# A minibinder at the surface of a MarR family regulator

The target is a MarR family DNA-binding transcriptional regulator from Oceanospirillales.

Target sequence: MSEHKTSDTAEQLQLKDFFPYRLSSLQAAVSAAVAQLYQGRFELTHHEWRLLATLHEYPELSAKQLAEHTNLEKMQVSRAVARMTTRELLEQTPAEHDRRYLKLSLTEAGHQLYQQIVPLVLEREAWLLADLNDEERRFLDQIMDRLLARTRQLQAKD

Starting binder sequence: MTEEDKKKGKELLEKEWFILDGMQKARDEDDDKELFFKLFKEYQEVHKEMKKLHRKYPGFHAFMEATEKELEKKYN

The two are predicted to dock like this:
Amino acid sequence: MSEHKTSDTAEQLQLKDFFPYRLSSLQAAVSAAVAQLYQGRFELTHHEWRLLATLHEYPELSAKQLAEHTNLEKMQVSRAVARMTTRELLEQTPAEHDRRYLKLSLTEAGHQLYQQIVPLVLEREAWLLADLNDEERRFLDQIMDRLLARTRQLQAKD
Amino acid sequence: MTEEDKKKGKELLEKEWFILDGMQKARDEDDDKELFFKLFKEYQEVHKEMKKLHRKYPGFHAFMEATEKELEKKYN
């Protein structure tokens, strides 16, 4: 049964079997399962949760650095930062050596909110992974690393 | 939320978007420090008013999210 791509032309694509589509579908489902925890009870958007988690780990970032860490566009970051500032979850101050750039950091309330959410998302992660044994989890990590390295070879000159 | 405060919140959001665009342009395109900091002070005043509404209404965040979506449709 020779149904795999033969390196020839115009083959029919079946999305349910196409790895990038399957990966995207899994990512969306996993993300939605975690998002239920912070979107309802804690009233955070997906973007706001990602900014909260990132600023908890990195105490002071510029909006540019925050966009790079989160893979969000600059105005998406600026709008989320504005909403979180209104909620008193973060503060924005001009950087000393170039005051046109704002330093972003969590307030005490921002850190406390993050700490309230973390155990819930970790519990949900453990629930999602519960049917996998330690070997399967280790293989999953290894496979993800190998695929990432493979894609970087395609993009890089190295 | 009263209708008066809903209108105020929407006006503040529209002003905020205008100010954010202006700050980005002043910094990234025009290299205009004076304008950037003038706009930043205005930005801070907008946030003072928004914080008052946020503290007054438990549902203010949800209202602002809905208003942002409406504005995105209007200006697309």

All structures and binding outcomes here are computational predictions, and none has been measured.

## Around the target's Ala82 to Glu88

Does the K51R candidate bind the target more or less avidly than the starting design?

Prediction: About equally avidly, so the starting design remains the current lead. Lys51, on binder helix 2, rests against the target's Thr85, Thr86 and Glu88. Arginine reaches the same patch and hydrogen-bonds to the backbone of both threonines. Either long, positive side chain seems to suit this spot beside a glutamate, and the added bonds bring no evident advantage.

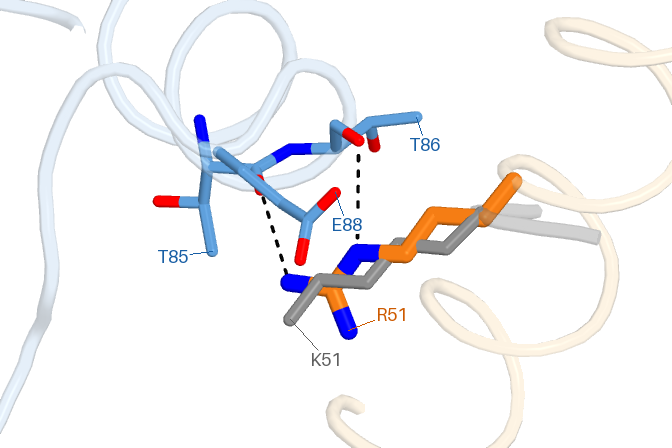
K51R, with the old side chain in gray, the new one in orange and the target's Thr85, Thr86 and Glu88 in blue. The close-ups each come from a single predicted structure, whose polar contacts are dashed; a bond that most other predictions lack is treated as absent in the text.

Does E16Q make the binder hold the target better?

Prediction: No, binding stays about the same, and the substitution is not kept. Glu16, on binder helix 1, forms a salt bridge with the target's Arg83. Neutral glutamine gives that up and lies against the target's Ala82, while binder Arg27 gains a hydrogen bond to the backbone of target Arg100. The salt bridge appears dispensable.

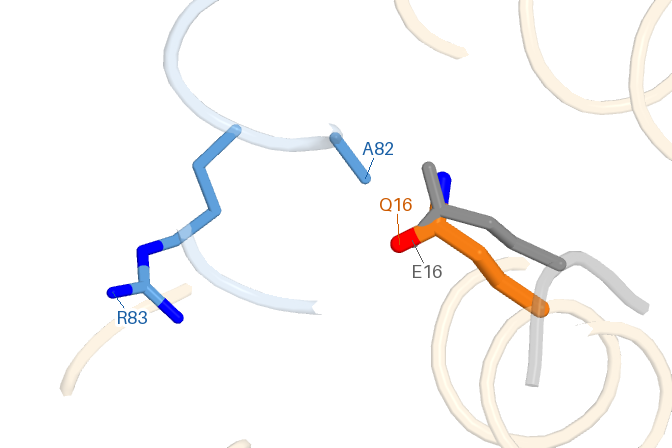
E16Q beside the target's Ala82 and Arg83.

Would one expect the K51Y candidate to bind less well than the current lead?

Prediction: Yes, weaker binding is expected, and Lys51 stays. The candidate cannot be placed reliably on the target, so what replaces the lysine's contacts with target Thr85, Thr86 and Glu88 is unknown. Since arginine is tolerated, the position may prefer a flexible, positive side chain to a neutral ring.

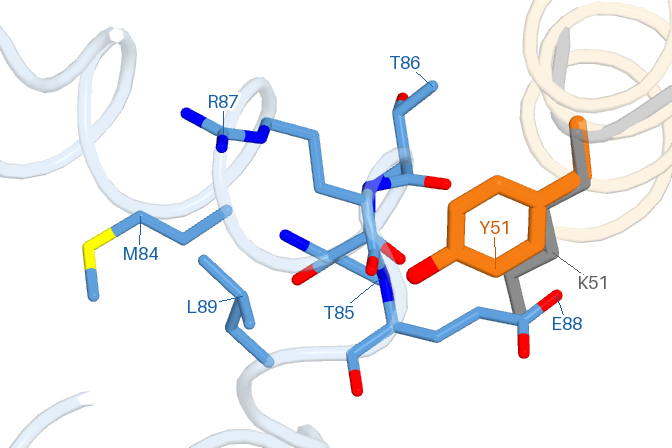
K51Y laid onto the earlier design's pose, with target residues Met84 through Leu89.

What does E16N mean for binding?

Prediction: Essentially unaltered binding, and Glu16 stays. The shorter asparagine loses the salt bridge to target Arg83 and only grazes Ala82. Elsewhere, binder Phe60 and Met64 replace Met50 against target Thr86, and binder Tyr43 leaves target Ala82. With both neutral amides tolerated, position 16 seems not to need a charge.

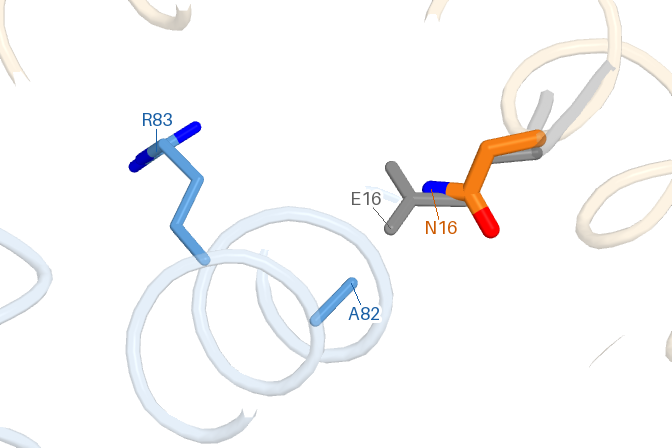
E16N beside the target's Ala82 and Arg83.

Does the M50H candidate bind more or less avidly than the current lead?

Prediction: Far less avidly, so Met50 is retained. This methionine on binder helix 2 leans on the target's Thr86, whereas the histidine candidate yields no trustworthy arrangement of the complex. A pliable, nonpolar chain may fit against threonine, or among the binder's own helices, in a way that a rigid polar ring cannot.

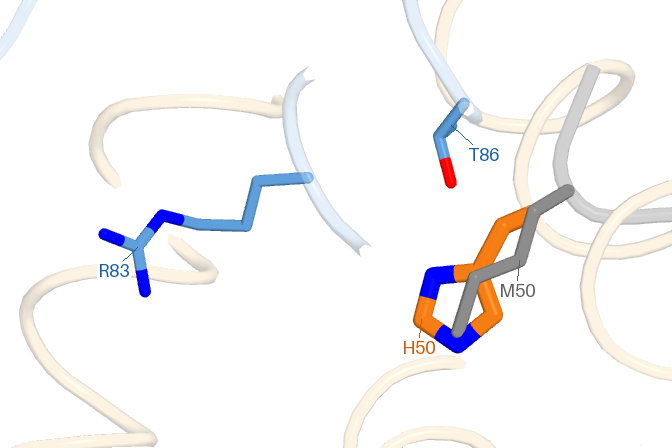
M50H with the target's Arg83 and Thr86.

## The target's Lys74 to Arg79 face and Arg100 loop

Does R27V improve binding to the target?

Prediction: No, it binds far worse, and Arg27 stays. From binder helix 1, this arginine lies along the target's Arg100 and Tyr101, and its backbone hydrogen-bonds to Arg100. With valine, the binder's placement is uncertain. The short, branched side chain probably cannot span the distance to the loop, and it is also less suited to a helix.

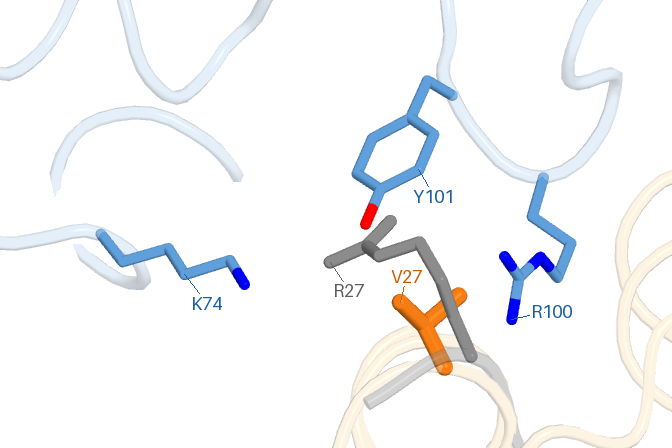
R27V laid onto the earlier design's pose, with the target's Lys74, Arg100 and Tyr101.

Would one anticipate weaker binding from Q24I than from the current lead?

Prediction: No, one would anticipate better binding, and this candidate becomes the current lead. On binder helix 1, both glutamine and isoleucine sit against the target's Lys74 and Met75. Isoleucine plausibly makes a better nonpolar partner for the methionine and the lysine's hydrocarbon stem. Changes at the target's loop may also help: binder Asp31 gains a hydrogen bond to target Tyr101, and binder Lys33 and Phe36 trade target Arg100 for that tyrosine.

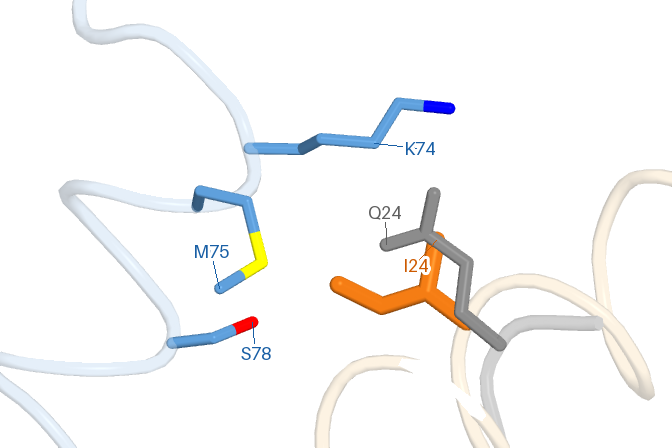
Q24I with the target's Lys74, Met75 and Ser78.

What is the consequence of E72F for binding?

Prediction: Reduced binding, so the substitution is dropped. Glu72, on binder helix 3, forms a salt bridge with the target's Arg79, while phenylalanine finds no lasting partner. The binder shifts, its Trp17 loses contact with that arginine, and its Glu16 switches from target Arg83 to Arg79. The replacement salt bridge apparently does not make up for the losses.

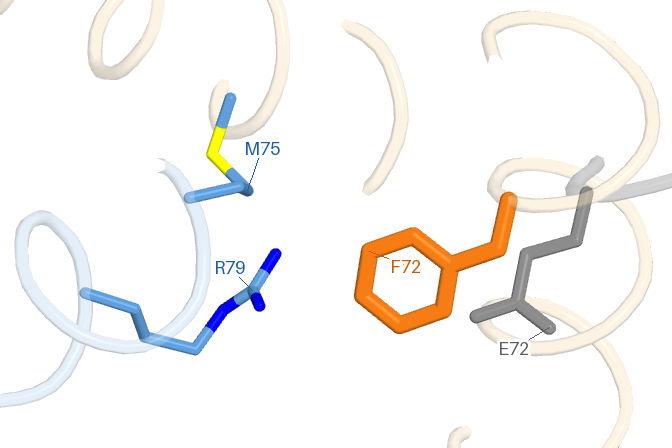
E72F with the old binder laid onto the new pose, beside the target's Met75 and Arg79.

Does D21V help the binder grip the target?

Prediction: No, it binds worse, and Asp21 stays. This aspartate on binder helix 1 only brushes the target's Met75. Valine makes fuller contact, but the binder moves, parting its Trp17 from target Arg79 and costing its Arg27 the packing against target Arg100 and Tyr101. Those losses may outweigh the local hydrophobic gain.

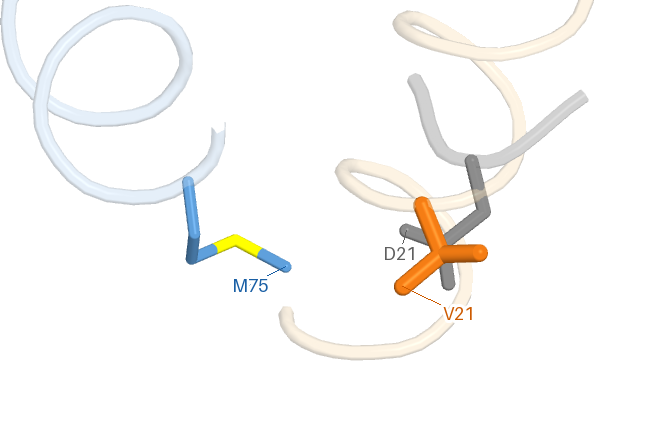
D21V beside the target's Met75.

Is the F36V candidate a more or less avid binder than the current lead?

Prediction: Far less avid, and Phe36 is kept. Its ring, on binder helix 2, nestles against the target's Tyr101 and Leu102, whereas valine meets Arg100 instead. Binder Asp31, Lys33 and Phe37 also lose their contacts with target Tyr101, which suggests that the large ring organizes a whole cluster around the tyrosine.

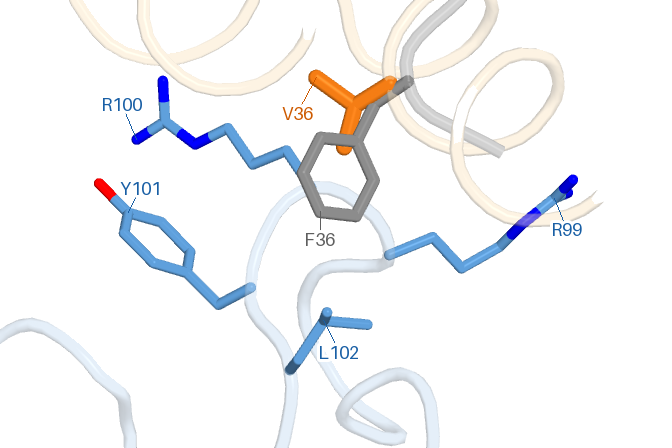
F36V with the target's Arg99, Arg100, Tyr101 and Leu102.

Should one expect D21M to bind less well than the current lead?

Prediction: Yes, weaker binding is expected, and the lead is unchanged. Methionine settles against target Met75, which the aspartate hardly reaches. As with valine, the binder shifts, and its Trp17 and Arg27 lose the same packing. Two differently shaped nonpolar residues give one result, so closer contact here may draw helix 1 away from a better position.

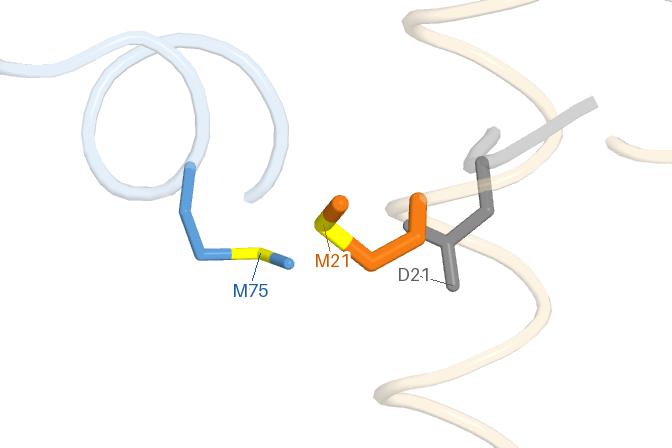
D21M beside the target's Met75.

How would one sum up the effect of D28Q on binding?

Prediction: Greatly reduced binding, so Asp28 remains. On binder helix 1, it forms a salt bridge with the target's Lys74. Glutamine is longer and uncharged, and no dependable pose emerges with it. The lost charge pair is the likeliest cause, in contrast to the expendable one at binder position 16.

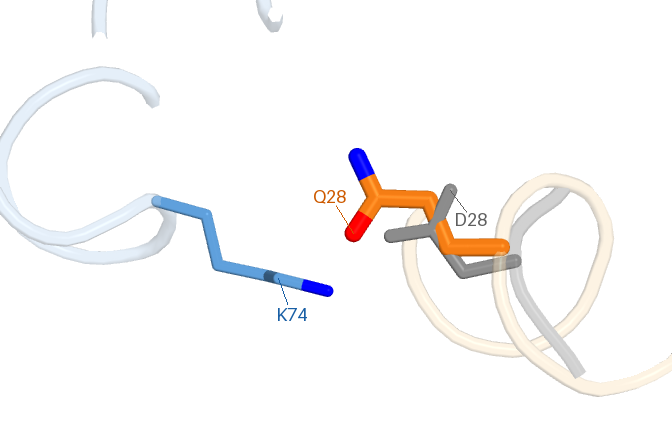
D28Q laid onto the earlier design's pose, with the target's Lys74.

## Where binder helices 2 and 3 meet the target

Does the E65L candidate bind more or less avidly than the current lead?

Prediction: More avidly, and E65L joins Q24I in the current lead. Glu65, on binder helix 3, touches the target's Thr45. Leucine keeps that contact and also reaches target Arg83, probably offering a nonpolar surface to its stem. Removing a negative charge near target Glu48 may help too. Binder Met50 gains contact with target Thr86, while binder Glu16 loses its salt bridge to target Arg83.

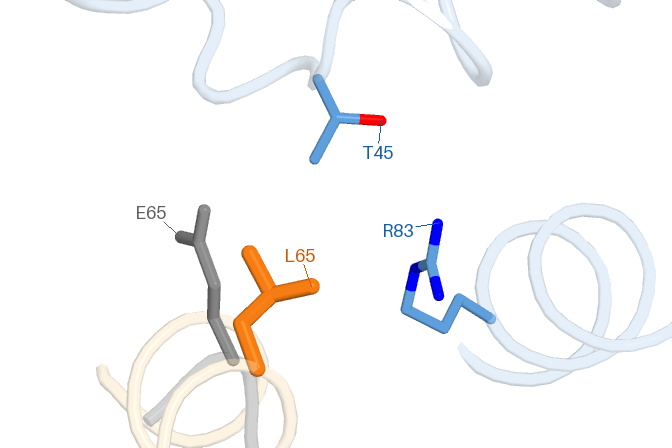
E65L with the target's Thr45 and Arg83.

Does H61D make binding any stronger?

Prediction: No, it binds far worse, and His61 stays. This histidine on binder helix 3 fits against the target's Glu43, Arg83 and Arg87 and hydrogen-bonds to Glu48. Aspartate gains a salt bridge with target Arg87, but loses the bond to Glu48 and brings a negative charge close to Glu43. Binder Leu65 also comes away from target Thr45. Repulsion and lost contacts seem to cost more than the salt bridge returns.

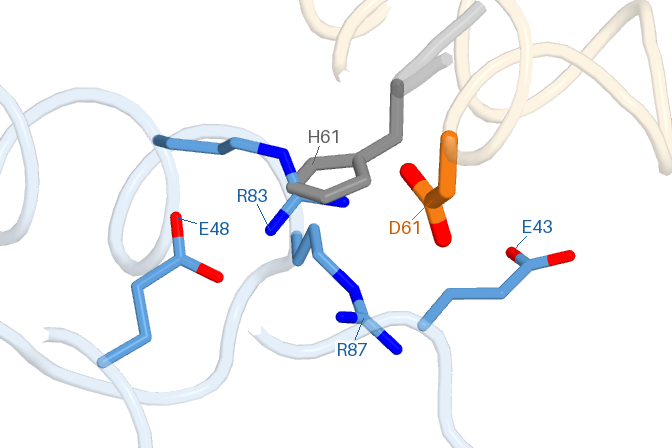
H61D among the target's Glu43, Glu48, Arg83 and Arg87.

Would one anticipate the F60H candidate binding less well than the current lead?

Prediction: No, comparable binding is anticipated, and Phe60 is retained. At this position on binder helix 3, either ring merely skims the target's Thr86, which may explain the indifference. Binder Met64 picks up contacts with target Arg83 and Thr86 without apparent benefit.

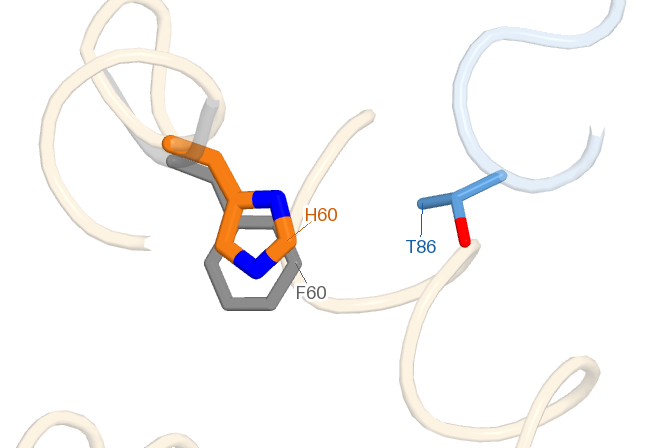
F60H beside the target's Thr86.

What does H47Q do to binding?

Prediction: Enhanced binding, and the substitution is carried into the current lead. His47, on binder helix 2, rests on the target's Ala82 and Thr85 and hydrogen-bonds to Thr86. Glutamine keeps a bond to Thr86, lies against both threonines and adds hydrogen bonds to the target's backbone at Ala82 and Thr86. Its flexible amide, both donor and acceptor, seems to match this helix end better than the ring does, even though binder Leu20 loses touch with target Ser78.

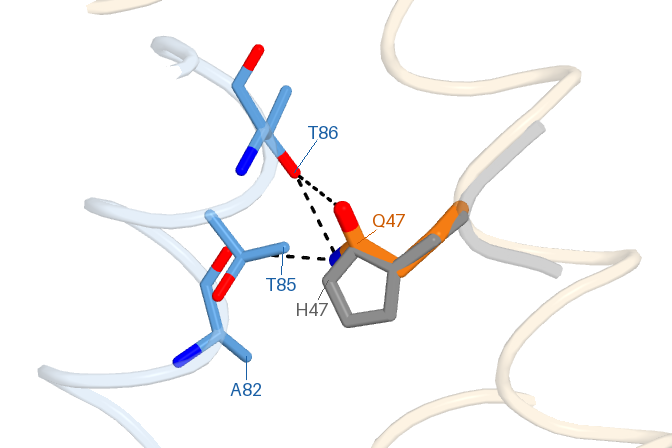
H47Q with the target's Ala82, Thr85 and Thr86.

## The interface as a whole

The best design combines Q24I, E65L and H47Q. Its interface is modelled with confidence, and it is predicted to bind far better than the starting design.

Final binder sequence: MTEEDKKKGKELLEKEWFILDGMIKARDEDDDKELFFKLFKEYQEVQKEMKKLHRKYPGFHAFMLATEKELEKKYN

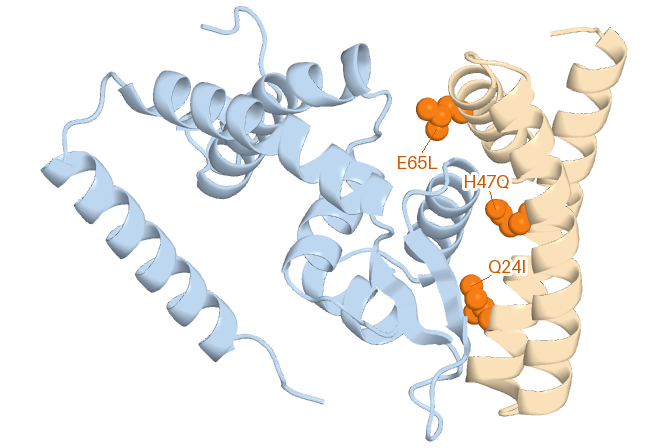
The final complex, with the target in pale blue, the binder in pale orange and the side chains changed by Q24I, H47Q and E65L as orange spheres.

On binder helix 1, the predictions favor a nonpolar Ile24 against the target's Lys74 and Met75, an acidic Asp28 paired with that lysine, and a long Arg27 reaching the target's Arg100 loop. On helix 2, they favor an aromatic Phe36 against target Tyr101 and Leu102. Around target Thr86, the preferred binder residues are a hydrogen-bonding Gln47, a flexible, nonpolar Met50, and lysine or arginine at position 51. On helix 3, they favor His61 beside target Glu43 and Glu48, a nonpolar Leu65 against target Thr45 and Arg83, and an acidic Glu72 facing target Arg79.

Binder positions 16 and 60 tolerate the substitutions tried. The predictions argue against shrinking positions 27 or 36 to valine, introducing the tested rings at 50, 51 or 72, removing the charge at 28, or placing an acid at 61. Added hydrophobic contact is favored where the binder keeps its pose, as at 24 and 65, and disfavored at 21, where it comes with a shift that loses packing elsewhere.